# An antibody Fv against a lipase helper protein

## The target and its site

The target was a lipase helper protein from Pseudopedobacter, or possibly one domain of it. The site considered here was mostly helical and rich in charged side chains, with some hydrophobic ones among them.

Target sequence: MKRFFVTASLAMGLLMSAYAQDQKPAVKIPYYSQEFLDELKATPEQKAAINKLMDDFKAESKKVKANTALSEDEKKAEIAKLTKDRTAAYYKVLNEEQNQYIKTKRKQLATEATQTN

The binder was an antibody Fv, the paired heavy-chain and light-chain variable domains.

Starting design: VH: DVQLQESGPSLVKPSQTLSLTCSVTGDSITDDDWSWIRKFPGNRLEYMGYVEPDGDTYYNPSLKSRISITRDTSKNQYYLDLNSVTTEDTATYYCANKLLEYWGQGTLVTVSA VL: DIVLTQSPATLSVTPGNSVSLSCRASQSVRILLHWYQQKSHESPRLLIKAAAIRASGIPSRFSGSGSGTDFTLSINSVETEDFGMYFCQQDYGGQITFGGGTKLEIK

This is the structural model for those sequences.
């Protein structure tokens, strides 16, 4: 069933919602994927900025994890701060229409998870 | 088309509490983090703090003993309280979202005896 | 706190000429550097976000560049409506600070 790959790609979100009985988390939005950035109609400049946000996050997280002066709780707190900053910057790179698209998609996914309980 | 409007007194006496309201239209205050910023005479801008939808706050350390930012989701408003003001708190006060994309018009507050 | 130093403090330009405004951070802010315009009796207006992304509705004569500690706002062919104050702002690590501003005035 070769056309099933396209249907499987579309149905993966629906199957994850319908198959939530195995207690796996709902499908997350793949914020940094090329496919999602294309879905948002991100410009080349926006894509470059978003890729740099991820590259910077990875570099800083690696430094935090390697810092022997930090306890494990301190490392976790620093990485949580880096994550929050990256998330804020991600939305700042996008325009209002793109941000609204994400808000709507998040609300849609949250509603579907509640209704499949 | 999100709009923000500051309201409150234009004159406050030293040692009193400065209290301002920001009214938000075109968006729910539960969908963003909301900020206060002030501009002193001489054009210096200072970020004061923000409140998250769940009521958690961040305050500029220089203000943290004097500042409170709260919200009322039923009125779609959020608030600034700045305690124990002095003439050095004379400024134009702005409300804005955390990302500083939407700003109110600003309100001048003069602290004077 | 991260200190943002803007230069020059005042920049006089004849309309039609191009200018560059500088913002230098005391430590790296990555790309988390933003530019605002404030004209007399108006609120600040976001021009450039994340070092180089024009905000919605901003004319293409405005552009930003830089990363780390050194950032530039460029205005190609300055128009009379462009004069006013320009501020940089950073939000790296949850610390939110503004530069001291550059006044752009007509020569």
């Amino acid at each position: 069933m070769k056309r099933f790959f396209v249907t499987a790609s579309l149905a993966m979100g629906l199957l994850m919602s319908a198959y939530a009985q195995d207690q796996k988390p709902a499908v997350k939005i793949p914020y940094y994927s090329q496919e999602f950035l294309d879905e948002l109609k991100a410009t080349p400049e926006q894509k470059a900025a978003i890729n740099k946000l991820m590259d910077d996050f990875k570099a800083e997280s690696k430094k935090v994890k390697a810092n022997t002066a930090l306890s494990e709780d301190e490392k976790k707190a620093e990485i949580a701060k880096l994550t929050k900053d990256r998330t804020a910057a991600y939305y700042k790179v996008l325009n209002e229409e793109q941000n609204q698209y994400i808000k709507t998609k998040r609300k849609q996914l949250a509603t579907e998870a509640t209704q499949t309980n | 088309d999100v709009q923000l409007q500051e309201s409150g007194p234009s004159l406050v006496k030293p040692s009193q509490t400065l209290s301002l309201t920001c009214s938000v239209t075109g968006d729910s205050i539960t969908d963003d983090d909301w900020s206060w910023i002030r501009k002193f005479p001489g054009n210096r801008l200072e970020y004061m703090g923000y409140v998250e939808p769940d009521g958690d706050t961040y305050y500029n350390p220089s203000l943290k003993s004097r500042i409170s930012i709260t919200r009322d989701t039923s009125k779609n408003q959020y608030y600034l309280d700045l305690n124990s003001v002095t003439t050095e708190d004379t400024a134009t006060y702005y409300c804005a979202n955390k990302l500083l994309e939407y700003w109110g018009q600003g309100t001048l507050v003069t602290v004077s005896a | 706190d991260i200190v943002l130093t803007q230069s020059p403090a005042t920049l006089s330009v004849t309309p039609g000429n191009s200018v560059s405004l500088s913002c230098r951070a005391s430590q790296s802010v990555r790309i988390l550097l933003h530019w605002y315009q404030q004209k007399s009796h108006e609120s600040p207006r976001l021009l450039i976000k994340a070092a180089a992304i024009r905000a919605s509705g901003i004319p293409s004569r405005f552009s930003g560049s830089g990363s780390g500690t050194d950032f530039t706002l460029s205005i190609n062919s300055v128009e009379t409506e462009d004069f006013g104050m320009y501020f940089c702002q950073q939000d790296y690590g949850g610390q939110i600070t503004f530069g001291g501003g550059t006044k752009l005035e007509i020569k």

Numbering runs sequentially along each chain and follows no antibody scheme. All structures and binding effects described here were computed, and none was measured. Each mutant was built on the best design so far, called the reference, and compared with it. The first reference was the starting design, which could not be placed on the target with confidence.

## The CDR loops of both chains

The first mutation was heavy-chain D33Y, in CDR-H1, where Asp33 had no assignable contacts. The mutant was judged worse than the reference in predicted binding. Its placement also remained uncertain, so no contact explained the cost of exchanging a small acid for an aromatic ring.

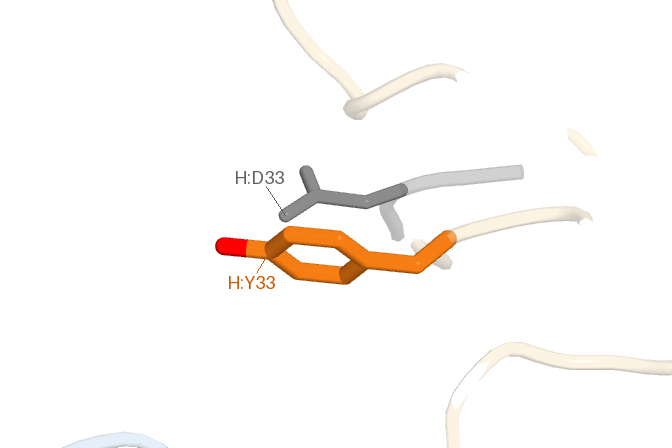
Heavy-chain D33Y, with the old side chain in gray and the new one in orange; target residues, blue in the close-ups, are too distant to appear here. In every panel, a dashed line is a polar contact in that particular model; a bond that most other predictions lack is treated as absent in the text.

Light-chain R30T replaced a long, positive CDR-L1 side chain, also without known partners, with a short polar one. The predicted outcome was essentially no change, and Arg30 stayed. With neither design reliably docked, this said little about what the position needed.

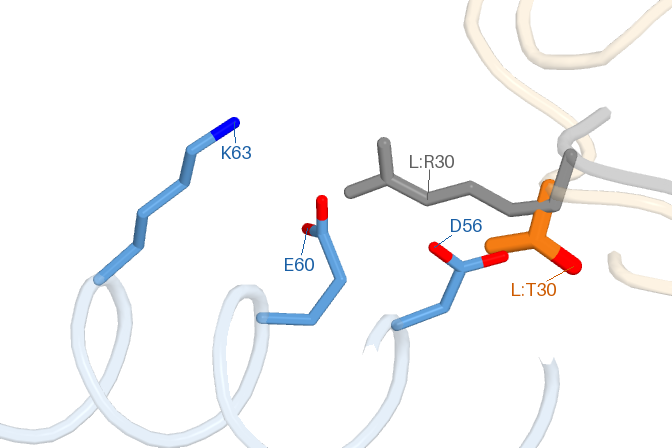
Light-chain R30T, shown with target Asp56, Glu60 and Lys63.

Heavy-chain D27I+L99Y removed a charge from CDR-H1 and put an aromatic ring into CDR-H3. Neither Asp27 nor Leu99 had established contacts. The double mutant came out as a weaker predicted binder than the reference. No dependable binding mode emerged, and the loss could not be assigned to either mutation.

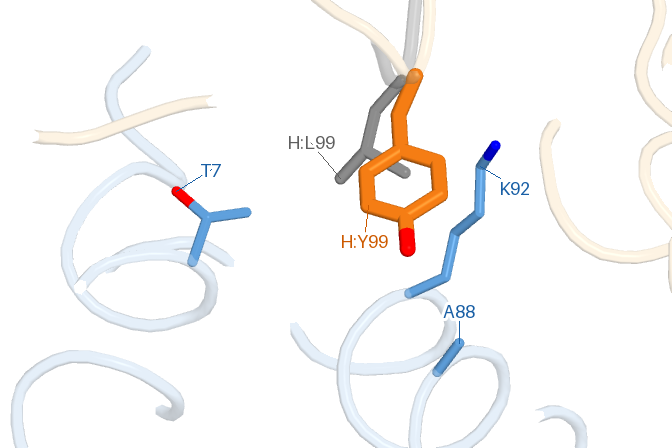
Heavy-chain L99Y near target Thr7, Ala88 and Lys92, with the old binder superimposed on the new pose.

Light-chain G94T added a branched side chain in CDR-L3, at a glycine with no defined partner. Computed binding was judged worse. The mutant still had no settled position on the target. Glycine allows backbone shapes that threonine resists, but that explanation remained a guess.

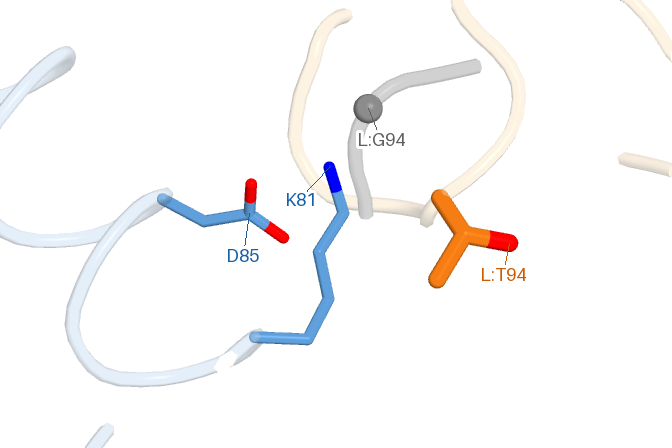
Light-chain G94T, shown with target Lys81 and Asp85.

## CDR-L3 and CDR-H2

Light-chain G93L changed the neighboring glycine, likewise without assignable contacts. The predicted effect on target engagement was a large improvement, and this mutant became the reference. The Fv now docked with confidence. Leu93 packed against target Leu82 and Asp85, and its backbone formed a hydrogen bond with Asp85. Leucine probably supplied a nonpolar anchor against the helix, which glycine, having no side chain, could not.

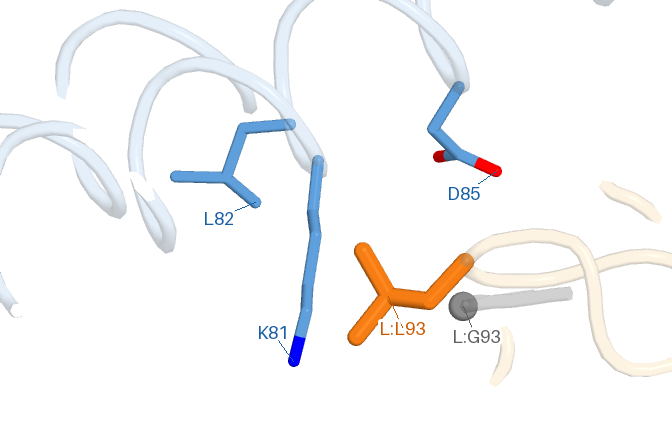
Light-chain G93L, shown with target Lys81, Leu82 and Asp85.

The next mutant was heavy-chain P53S + light-chain L93F. Pro53, in CDR-H2, had rested on target Phe5, while Leu93 had made the contacts just described. This combination was predicted to bind more weakly than the reference. Ser53 found no lasting partner, and Phe93 packed on target Glu60, Leu82 and Asp85 without the backbone hydrogen bond. The Fv shifted, and heavy-chain Asp31 and Asp56 gained salt bridges to target Lys103 and Lys84, respectively. These evidently did not offset the losses, though this mutant alone could not show which mutation was responsible.

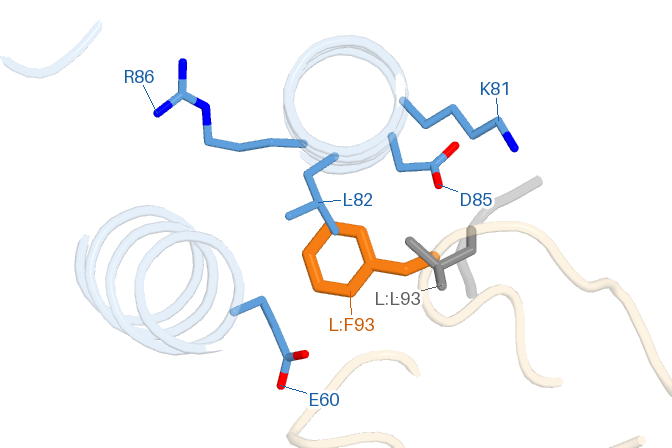
Light-chain L93F in the double mutant, shown with target Glu60, Lys81, Leu82, Asp85 and Arg86.

Light-chain L93D put a carboxylate in place of the leucine lying against target Leu82 and Asp85. Its binding was judged far worse in the prediction. The Fv could no longer be placed reliably. Aspartate offers little nonpolar surface to Leu82 and would probably be repelled by Asp85.

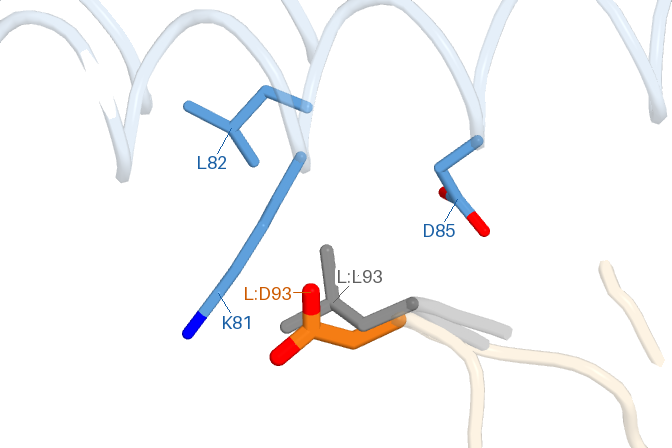
Light-chain L93D near target Lys81, Leu82 and Asp85, with the mutant superimposed on the earlier design's pose.

Light-chain L93F was then made alone, replacing the same leucine on target Leu82 and Asp85. The computed outcome was a large loss, and the docking again became uncertain. Hydrophobicity was therefore not enough. A broad, rigid ring probably fitted this spot less well than leucine's smaller, branched side chain.

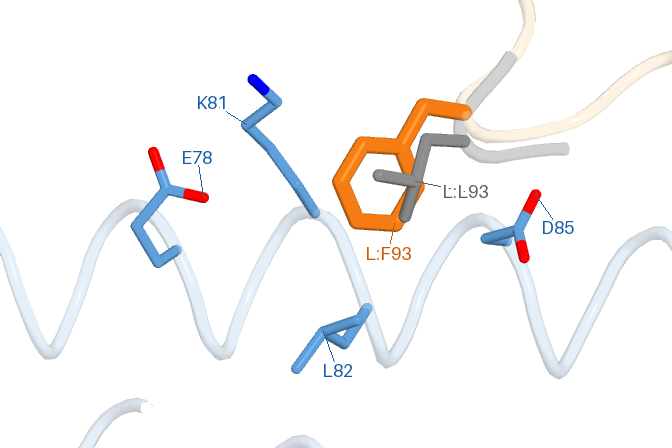
Light-chain L93F, shown with target Glu78, Lys81, Leu82 and Asp85.

## CDR-H3, CDR-L2 and CDR-L1

Heavy-chain Y102V shortened a CDR-H3 residue that only grazed target Glu96. The mutant was comparable to the reference in predicted binding and was not carried forward. Val102 made no persistent contact, and the Fv moved on the target. The tyrosine seemed to contribute little, as would be expected of so marginal a contact.

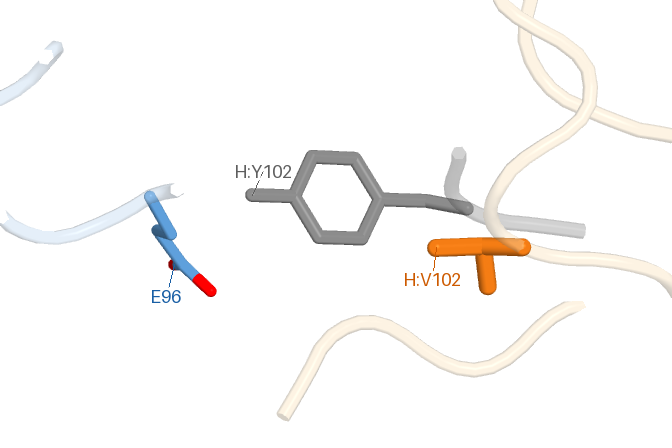
Heavy-chain Y102V, shown with target Glu96.

Light-chain I53L moved the branch point of a CDR-L2 side chain that packed on target Glu45, Gln46 and Val93. Predicted binding was judged better, and the mutant became the reference. Leu53 kept Glu45 and Val93 but left Gln46, while light-chain Leu93 stopped packing on target Asp85. In the heavy chain, Asp31 gained a backbone hydrogen bond with target Lys103, and Asp32 packed against and hydrogen-bonded to target Tyr19. The local contacts did not explain the gain, which may have come from a subtly better seating of the whole Fv.

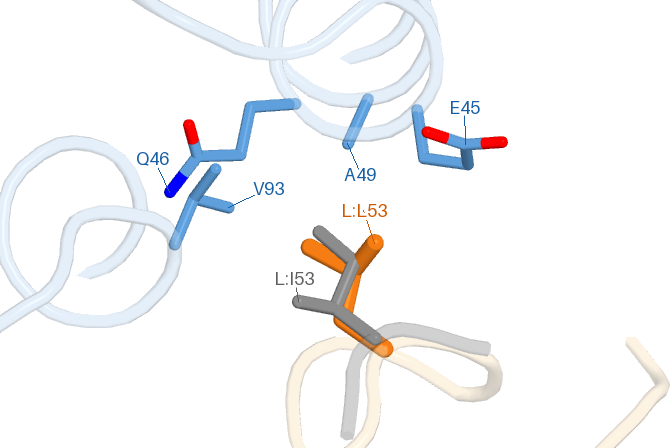
Light-chain I53L, shown with target Glu45, Gln46, Ala49 and Val93.

Light-chain H34W enlarged a CDR-L1 residue that packed on target Lys92. The result for modelled binding was a loss. Trp34 touched target Ala89 as well as Lys92, but the Fv shifted. Light-chain Lys49 gained a hydrogen bond to the backbone of target Val93, and light-chain Leu53 reached Gln46, while the newly formed heavy-chain contacts with Lys103 and Tyr19 disappeared. The larger ring probably displaced the binder, so extra local packing came at a cost elsewhere.

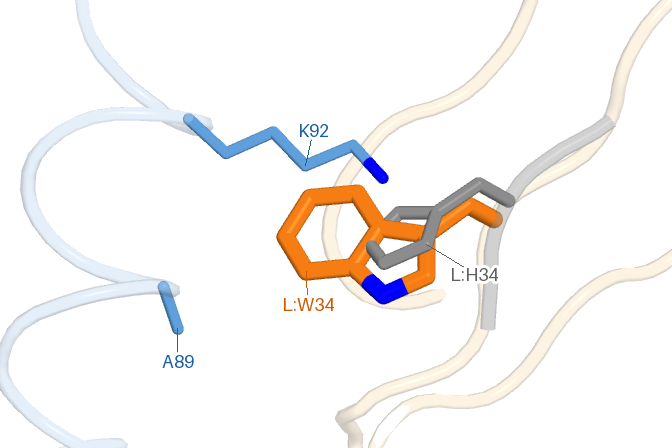
Light-chain H34W, shown with target Ala89 and Lys92.

## CDR-L3 and the helix around Leu82

Light-chain L93F was tested on the reference carrying I53L. Here Leu93 packed on target Lys81 and Leu82 and kept its backbone hydrogen bond with Asp85. The mutant was a much weaker predicted binder. Phe93 lay against Leu82 and Asp85 but lost both the Lys81 contact and the hydrogen bond. As the Fv moved, heavy-chain Asp32 and Asp33 lost target Tyr19 and Ser17, respectively. A new salt bridge from light-chain Asp91 to target Lys92 did not compensate, and the ring again appeared to be a poor fit.

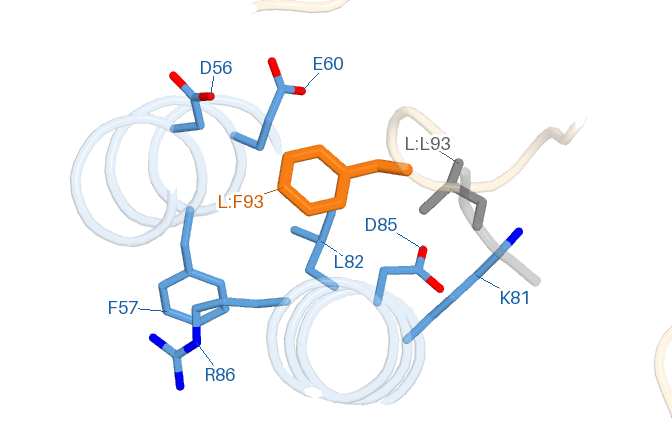
Light-chain L93F, shown with target Asp56, Phe57, Glu60, Lys81, Leu82, Asp85 and Arg86.

Light-chain L93G restored the original glycine, removing the side chain that lay on target Lys81 and Leu82. Computed binding was judged far worse. The backbone hydrogen bond with Asp85 survived, but the packing vanished, as did the heavy-chain contacts with target Tyr19 and Ser17. The hydrogen bond alone was thus insufficient, and much of leucine's value probably lay in its side-chain fit.

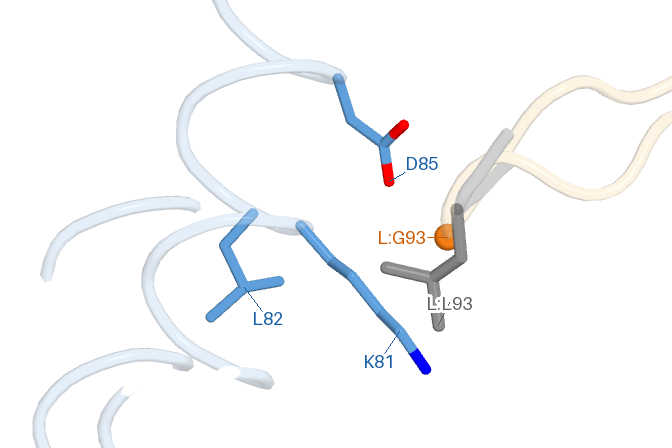
Light-chain L93G, shown with target Lys81, Leu82 and Asp85.

## CDR-H2 and the CDR-L1 contact with Glu60

Heavy-chain P53S + light-chain R30T combined mutations seen earlier in other settings. Pro53 now packed on target Ser17, while Arg30 packed on target Asp56 and Glu60 and formed a salt bridge with Glu60. The predicted outcome was an improvement, and the double mutant became the reference.

Ser53 had no stable contact, and Thr30 kept the packing on both acids without the salt bridge. Elsewhere, heavy-chain Asp27 gained a salt bridge to target Lys103, light-chain Lys49 hydrogen-bonded to the backbone of target Val93, and light-chain Leu53 reached Gln46. Heavy-chain Lys98 lost target Tyr19. Neither mutation could be credited alone, since R30T had been tested singly only before the Fv docked reliably. The arginine's salt bridge was apparently dispensable in this pairing, as solvent-exposed ion pairs often are.

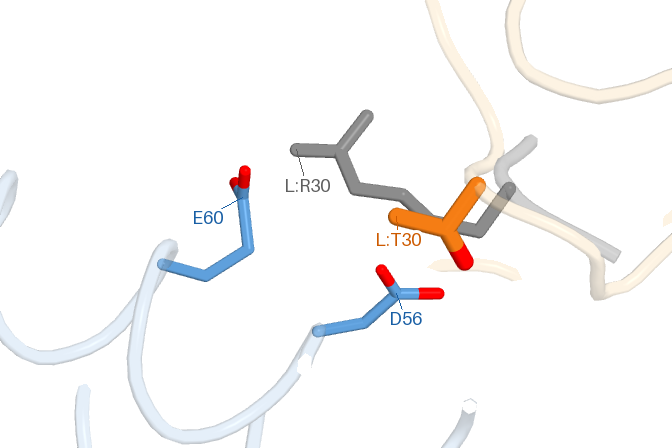
Light-chain R30T in the double mutant, shown with target Asp56 and Glu60.

Light-chain T30A trimmed the threonine that packed on target Asp56 and Glu60. The mutant was predicted to bind much more weakly than the reference. Ala30 reached only Asp56, and the Fv shifted. Light-chain Ile31 and Leu32 picked up target Ala49 and Ala89, respectively, but light-chain Leu32, Leu46 and Leu93 lost their respective packing on target Asp85, Lys92 and Lys81. Position 30 probably needed enough side chain to reach Glu60, as both arginine and threonine had, to keep the light chain seated.

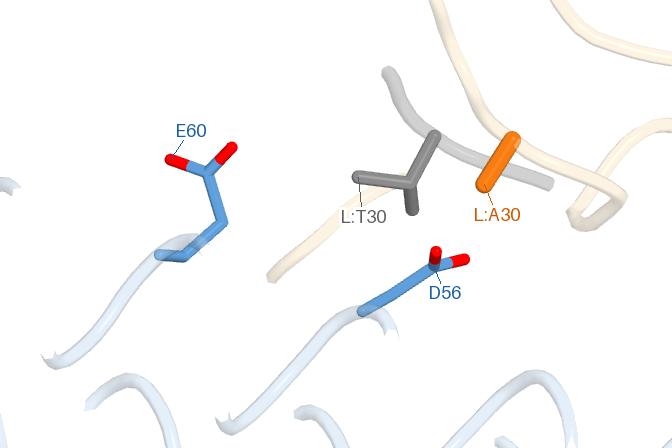
Light-chain T30A, shown with target Asp56 and Glu60.

## The interface as a whole

The best design carried light-chain R30T+I53L+G93L and heavy-chain P53S. It had a confidently modelled interface and was predicted to bind far better than the starting design.

Final design: VH: DVQLQESGPSLVKPSQTLSLTCSVTGDSITDDDWSWIRKFPGNRLEYMGYVESDGDTYYNPSLKSRISITRDTSKNQYYLDLNSVTTEDTATYYCANKLLEYWGQGTLVTVSA VL: DIVLTQSPATLSVTPGNSVSLSCRASQSVTILLHWYQQKSHESPRLLIKAAALRASGIPSRFSGSGSGTDFTLSINSVETEDFGMYFCQQDYLGQITFGGGTKLEIK

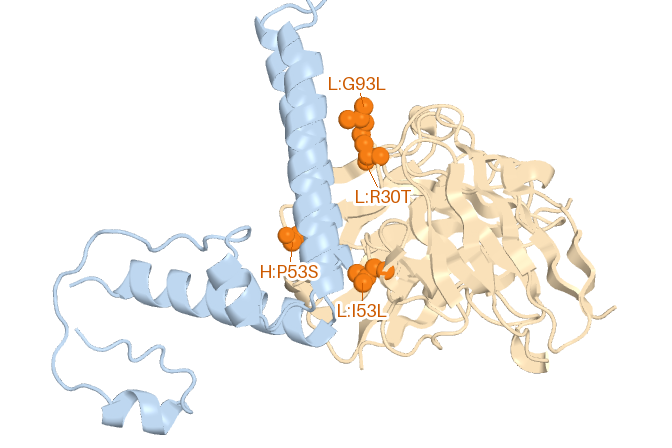
The final complex, with the target in pale blue, the binder in pale orange and the side chains that differ from the start as orange spheres.

The predictions favored, above all, a medium-sized aliphatic side chain at light-chain position 93. Leucine packed on target Lys81 and Leu82, while its backbone and that of light-chain Gly94 hydrogen-bonded to Asp85. They also favored leucine over isoleucine at light-chain 53, against target Glu45, Gln46 and Val93. At light-chain 30, threonine, adopted together with heavy-chain Ser53, covered target Asp56 and Glu60 without needing a positive charge.

Target Lys92 formed a hub in the model. Light-chain His34, Leu46 and Lys49 and heavy-chain Leu99 packed around it, and light-chain Tyr36 and Gln89 offered hydrogen bonds. Heavy-chain Asp27, Asp31 and Glu52 paired with target Lys103, Lys107 and Lys84, respectively, although none of these acids was tested alone.

The predictions argued against glycine, aspartate or phenylalanine at light-chain 93, alanine at light-chain 30 and tryptophan at light-chain 34. Overall, they favored moderately sized side chains fitted closely to the helices, with acidic partners for the surrounding lysines.